Side chains at the interface of a minibinder and a peptidylprolyl isomerase

The starting design was an 80-residue helical minibinder that sat against a peptidylprolyl isomerase mainly through its second helix and the preceding loop. All structures and binding outcomes here were computed, and none came from an assay.

Target: MFRTSITRIARFNQLTPSISTIRPFSQTVARMTIPSLPGLQVEVTQEGSGVETKRGDTIDVHYTGTLTDGKKFDSSRDRNSPLTFTVGSGQVIKGWDEGLLGMKVGEKRILTIAPALGYGARGVGGVIPPNATLIFDTELVAIK

Starting design: MSEKEKILKKLEEDFESIDNPPGYLLIQKGMENRFDELLEKYKDKDEEFVEELRKIRRKFEEKFKKLGEEFEKLKKKENQ

Backbone model:
């Protein structure tokens, strides 16, 4: 019953898989954050199927973008026309380029994007304020 | 094909693919970052190529201005 402490502290950041075999089912928190990219949180809200997106894929994505106060600033869904772009190639904001990799058709993700991975301190006049955190509700429609 | 020719071809392909007003915000920032990287990489190395990149950057800026104007028109209609 003793063995509490130091060994666990020394390995803390590498040992936290989401698994039921380590403790009772109190570990129900989904692994929604990608630890290797500070400032980007990814929550999978609907599973997809098939192959995963890779850097250089041309993909169709539906999205709704909101600010942290809930104000919508853009949506492809309002137009029933997804955005087509090449992922992982610098064609879009960094949070999208990284947050939409490994995604399957039909999968939905909520991306929470810190300013450094979005529009930064400059923002977009009249639309996105300086230093804005962005929330994108995304769906992968197709890999072309 | 040279590295510079590949860069120019990729930029032309990107330019031709951009035509959706709701998505322009995402693409505009990405392309701004890309041009900043390219201009920094080639400054003091190939001024002729840098000038060509600046000309292409201005074409993108004009396209984004037009898309931004279209986006604002669409937002006004949605509010009516």
């Amino acid at each position: 019953m003793f063995r509490t402490s130091i060994t666990r502290i020394a390995r803390f950041n590498q040992l936290t898989p989401s698994i039921s075999t380590i403790r009772p089912f109190s570990q129900t928190v989904a692994r929604m954050t990608i630890p290797s990219l500070p400032g980007l949180q990814v929550e999978v809200t609907q599973e997809g199927s098939g192959v995963e997106t890779k850097r250089g894929d041309t993909i169709d994505v539906h999205y709704t973008g909101t600010l942290t106060d809930g104000k919508k600033f853009d949506s492809s869904r309002d137009r029933n026309s997804p955005l087509t772009f090449t992922v992982g190639s610098g064609q879009v904001i960094k949070g999208w380029d990284e947050g939409l990799l490994g995604m399957k058709v039909g999968e939905k993700r909520i991306l929470t994007i810190a300013p450094a991975l979005g529009y930064g301190a400059r923002g977009v006049g009249g639309v996105i304020p300086p230093n804005a955190t962005l929330i994108f509700d995304t769906e992968l429609v197709a890999i072309k | 094909m040279s590295e510079k020719e590949k860069i120019l071809k990729k930029l032309e392909e990107d330019f031709e693919s951009i035509d959706n007003p709701p998505g322009y915000l995402l693409i505009q920032k990405g392309m701004e970052n890309r041009f900043d990287e390219l201009l920094e990489k080639y400054k003091d190395k190939d001024e002729e190529f840098v000038e060509e990149l600046r000309k292409i950057r201005r074409k993108f800026e004009e396209k984004f201005k037009k898309l931004g104007e279209e986006f604002e028109k669409l937002k006004k209609k949605e509010n009516q």

Binder L26 lay among target Y63, V92, I93, W96 and F136, while binder L25 and K29 flanked target Y119. Binder D14 hydrogen-bonded to target Q91. Each variant was built on, and compared with, the best design so far, called the reference. Substitutions always refer to the binder.

I27->N replaced a second-helix residue that only grazed target L83, Q91 and V92. Under this substitution, predicted affinity rose sharply. The asparagine hydrogen-bonded to the backbone of target Q91, and the binder shifted, bringing its I18 against Q91 too. An amide probably suited that exposed backbone better than a hydrocarbon did. This variant became the reference.

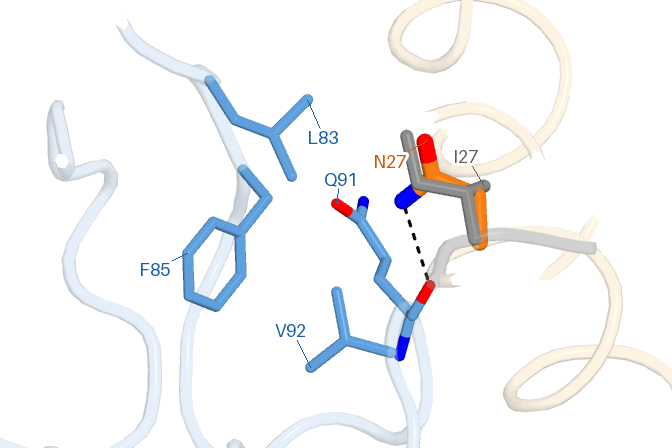
I27->N beside target L83, F85, Q91 and V92, with the old side chain gray, the new one orange and target residues blue. Each close-up shows one of several predicted models, with close polar atoms joined by dashes; the text goes by what most predictions agree on, which may be fewer bonds.

K10->R came with N27->L. The lysine, in the first helix, had brushed target S89 and Q91, and the asparagine had bonded to the Q91 backbone. The variant was predicted to be far less able to bind. R10 hydrogen-bonded to target S89, but L27 merely rested on Q91, and binder I18 lost its contact as the pose moved. Losing the backbone bond was a plausible cause, though neither change was tested alone.

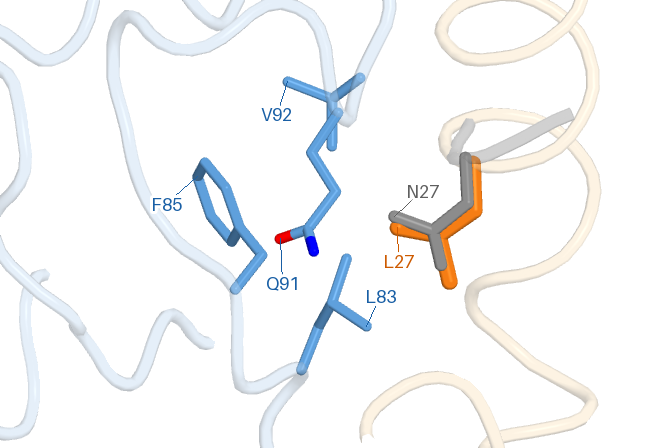
N27->L beside target L83, F85, Q91 and V92.

K6->R and Q28->S changed first- and second-helix residues with no lasting target contact. The modelled outcome was a more stable complex. Neither new residue engaged the target either. Elsewhere, binder L25 and F71 met target D74 and binder K75 bonded to the target F73 backbone, while some contacts with target L83 and Y119 disappeared. The benefit seemed indirect and could not be assigned to either substitution. Both entered the reference.

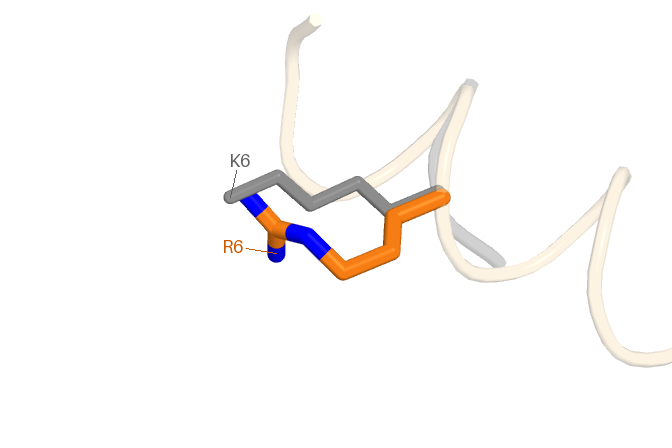
K6->R, with no target residue near enough to draw.

N27->D and K55->E altered the asparagine bonded to target Q91 and a third-helix lysine away from the interface. Predicted affinity fell steeply, and the model could not place the binder reliably. Aspartate cannot donate a hydrogen bond as asparagine can, which may have mattered, but the charge reversal at 55 could also have contributed.

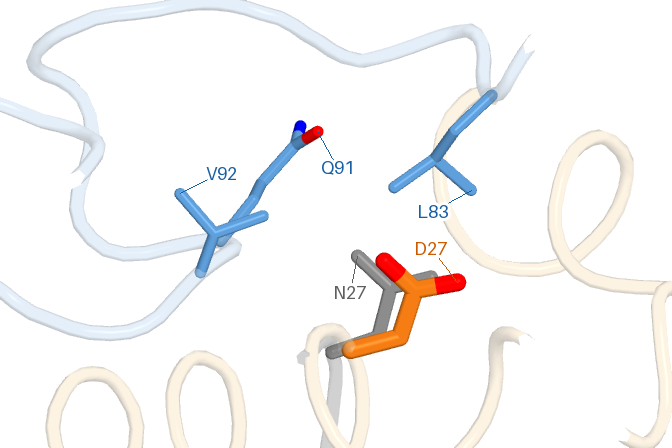
N27->D beside target L83, Q91 and V92.

E32->Q changed a second-helix glutamate that formed a salt bridge with target R122. This was expected to leave the binder much less able to bind. The glutamine made no persistent contact. Since the two side chains are similar in size, the negative charge was probably what counted.

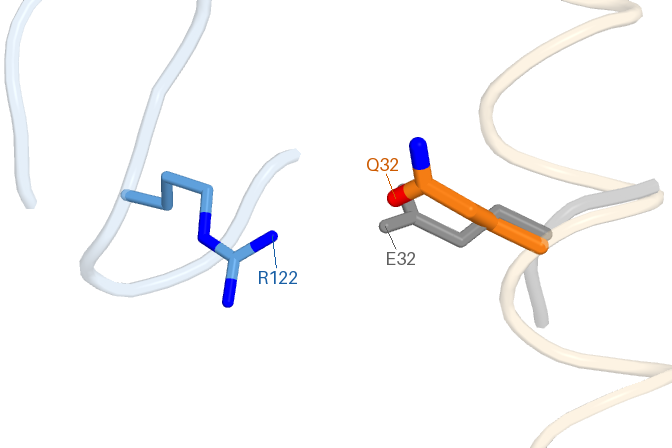
E32->Q beside target R122.

K29->Y replaced the second-helix lysine lying against target I93 and Y119. In the prediction, it strongly destabilized the complex. The tyrosine kept both contacts, reached target G118 and bonded to the Y119 backbone, while binder F71 left target D74. The added contacts did not explain the loss; perhaps a rigid ring fitted poorly here.

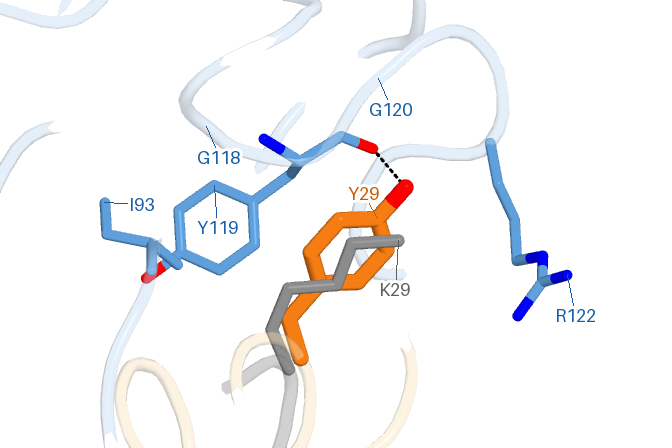
K29->Y beside target I93, G118, Y119, G120 and R122.

N20->L and G30->L replaced a loop residue that skimmed target L83 and a second-helix glycine lightly touching target G90 through I93. Under the pair, computed affinity dropped greatly. The binder adopted a different pose, with L20 making no regular contact and L30 against target F73, D74, Y119, V124, V127 and I128. The original pose may have lacked room for a side chain at 30, although that substitution was not isolated.

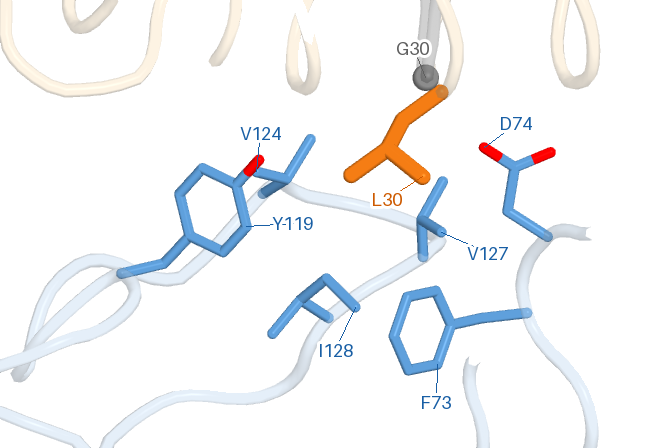
G30->L near target F73, D74, Y119, V124, V127 and I128, with the old binder laid onto the new pose.

E78->K reversed a third-helix charge that sat near the acidic target residues D74 and D78 and paired with target R79. The variant was predicted to bind far more weakly. The lysine touched target D78 and bonded to its backbone, but the salt bridge was gone, as was the bond from binder K75 to target F73. Pairing with R79 apparently outweighed any repulsion from the aspartates.

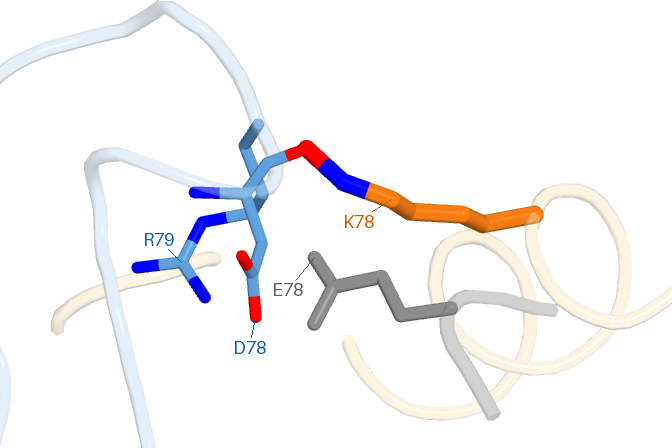
E78->K beside target D78 and R79.

K10->L and E78->L replaced the lysine near target S89 and Q91 and that same salt-bridging glutamate. The computed result was a much less stable complex. Neither leucine held on to the target, and binder L25 and F71 lost target D74 while binder L26 lost target L83. This again suggested a need for acid at 78, with the share of position 10 unknown.

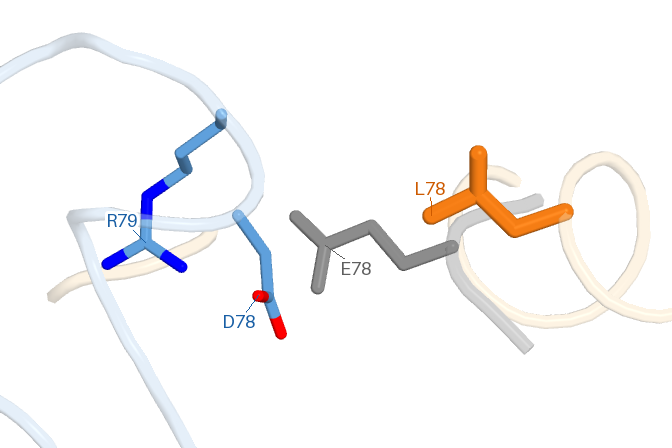
E78->L beside target D78 and R79.

P22->T changed the loop proline resting on target R79. Predicted affinity went up. The threonine hydrogen-bonded to R79, touched target S76 and bonded through its backbone to target Y63, while binder L26 regained contact with target F136. The new bonds may have helped, as may freeing the loop from proline's ring. T22 was carried into the reference.

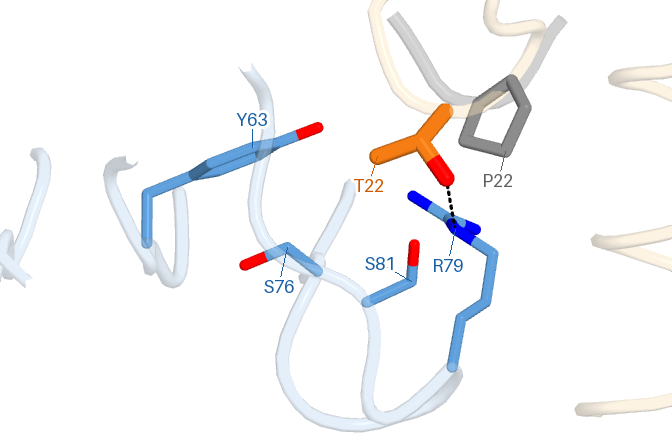
P22->T beside target Y63, S76, R79 and S81.

L26->K altered the second-helix leucine nestled among target Y63, L83, V92, I93, W96 and F136, its backbone bonded to that of I93. The variant was expected to be less able to bind. The lysine retained most of that packing, bonded to target Y63 and Y119 and formed a salt bridge with target D74, but lost L83 and the I93 backbone bond. Burying a charge in a largely hydrophobic pocket probably cost more than the new bonds repaid.

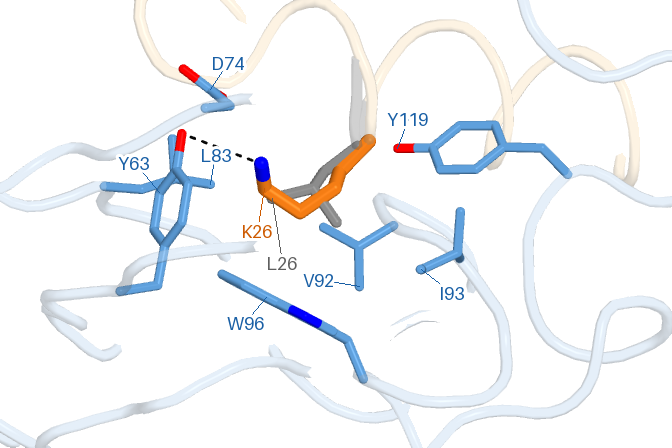
L26->K among target Y63, D74, L83, V92, I93, W96 and Y119.

N27->H returned to the asparagine bonded to the target Q91 backbone. It left the modelled complex about as stable as before. Histidine preserved that bond and also leaned on Q91, while the binder traded contacts with target Y63 and D74 for ones with Y119. A neutral hydrogen-bond donor seemed to be what this position needed. The reference kept asparagine.

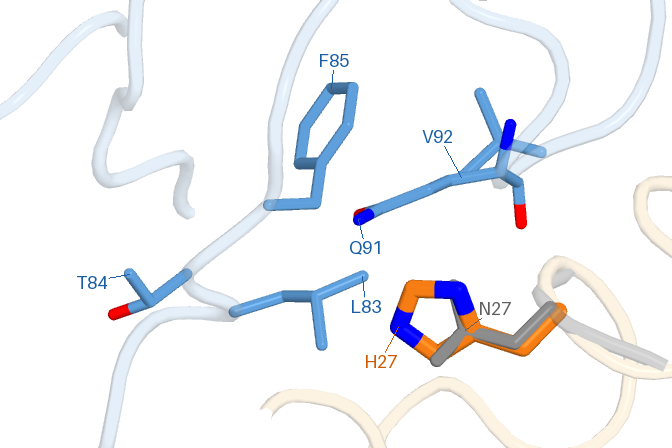
N27->H beside target L83, T84, F85, Q91 and V92.

T22->L replaced the loop threonine engaging target Y63, S76 and R79. Predicted affinity held roughly steady. The leucine lay against R79 and bonded to it through its own backbone, and binder M31 gained a backbone bond to target G90, though some packing elsewhere was lost. The threonine hydroxyl therefore looked dispensable, and the earlier gain may have owed more to removing proline. T22 stayed.

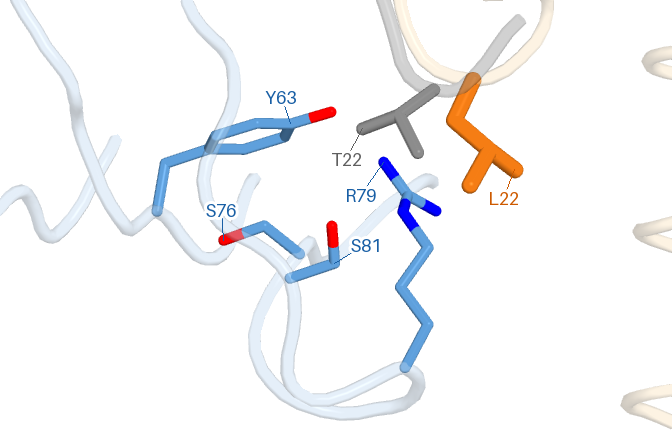
T22->L beside target Y63, S76, R79 and S81.

L25->Y and K29->R changed the second-helix residues flanking target Y119, which also touched target D74 and V124, and target I93, respectively. The variant was predicted to bind about equally well. Y25 added packing with target Y119 and V127, and R29 bonded to the backbones of target Y119 and G123 but approached the like-charged R122. Binder L26 lost its backbone bond to target I93. Gains and losses may have cancelled, and the pair was not kept.

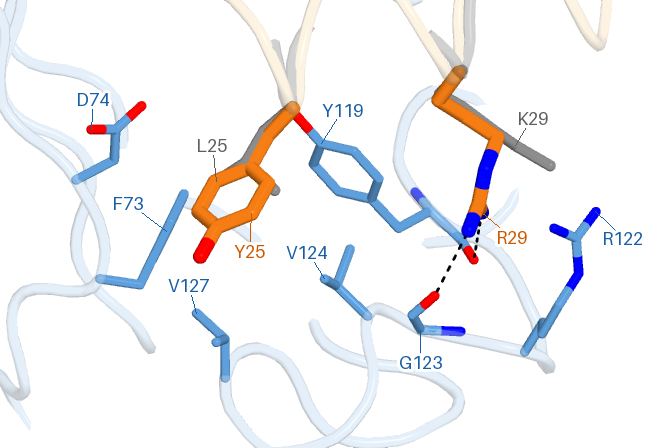
L25->Y and K29->R beside target F73, D74, Y119, R122, G123, V124 and V127.

E37->P replaced a second-helix glutamate in marginal contact with target K94. In the model, it severely destabilized the complex. The proline made no sustained contact, and binder T22 lost target S76. Proline cannot donate a helical backbone hydrogen bond, so it may have distorted the main binding helix.

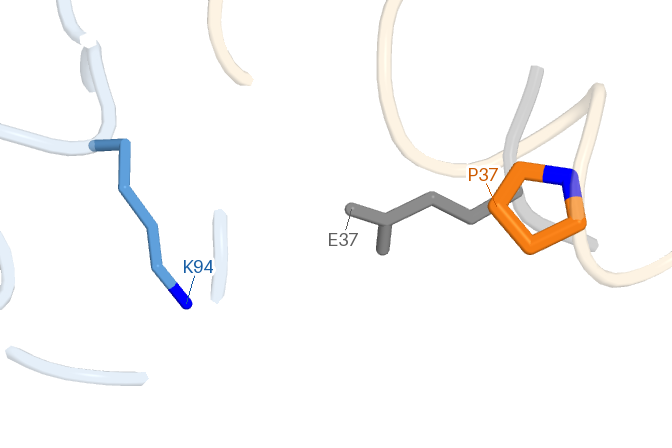
E37->P near target K94.

K29->Q removed the charge from the lysine against target I93 and Y119. Computed affinity barely changed. Glutamine preserved both contacts, although binder E78 lost its packing on target R79. With the tyrosine and arginine variants, this suggested that a flexible chain mattered more here than charge. K29 was retained.

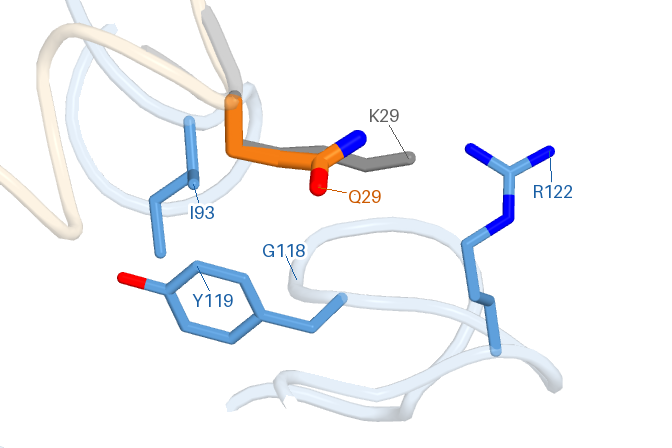
K29->Q beside target I93, G118, Y119 and R122.

E37->Q neutralized the glutamate at the edge of target K94. The variant was expected to bind about as well as the reference and was not adopted. Glutamine had no stable contact, so the K94 interaction seemed to be worth little, and the proline result more likely reflected damage to the helix.

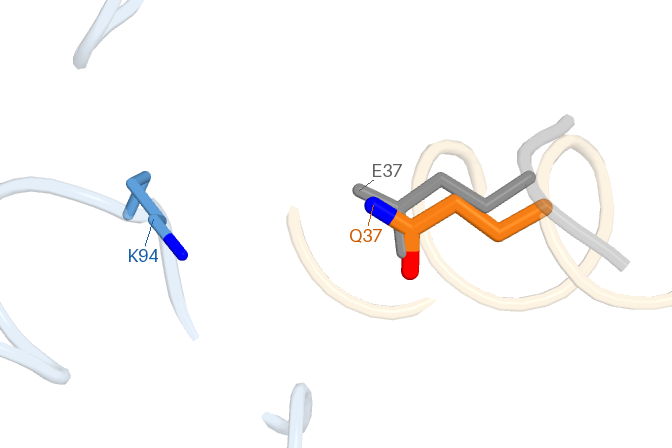
E37->Q near target K94.

The best design overall carried K6->R, P22->T, I27->N and Q28->S. It was predicted to bind far better than the start, with a confidently modelled interface.

Final design: MSEKERILKKLEEDFESIDNPTGYLLNSKGMENRFDELLEKYKDKDEEFVEELRKIRRKFEEKFKKLGEEFEKLKKKENQ

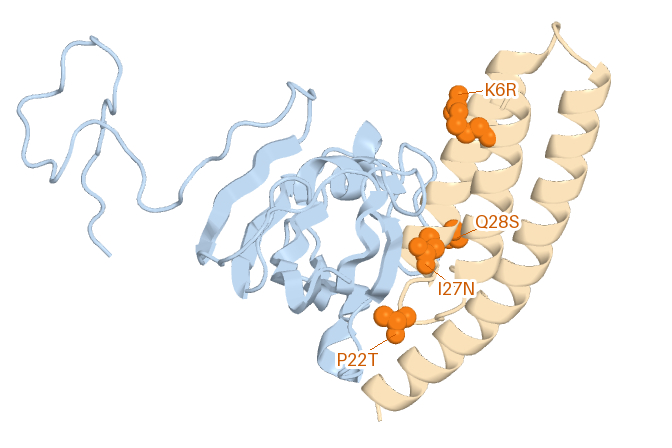
The whole final complex, with the target pale blue, the binder pale orange and side chains differing from the start as orange spheres.

For this target, the predictions favored a hydrophobic binder residue at 26, filling the pocket around target V92, I93 and W96, and a neutral hydrogen-bond donor at 27 for the target Q91 backbone. They favored acids at 32 and 78, facing target R122 and R79. Threonine or leucine served at 22, and lysine or glutamine at 29, which together with leucine at 25 held target Y119. They disfavored a buried charge at 26, tyrosine at 29, proline at 22 or within the binding helix, and, less certainly, bulk at 30. Extra contacts alone did not ensure better predicted binding.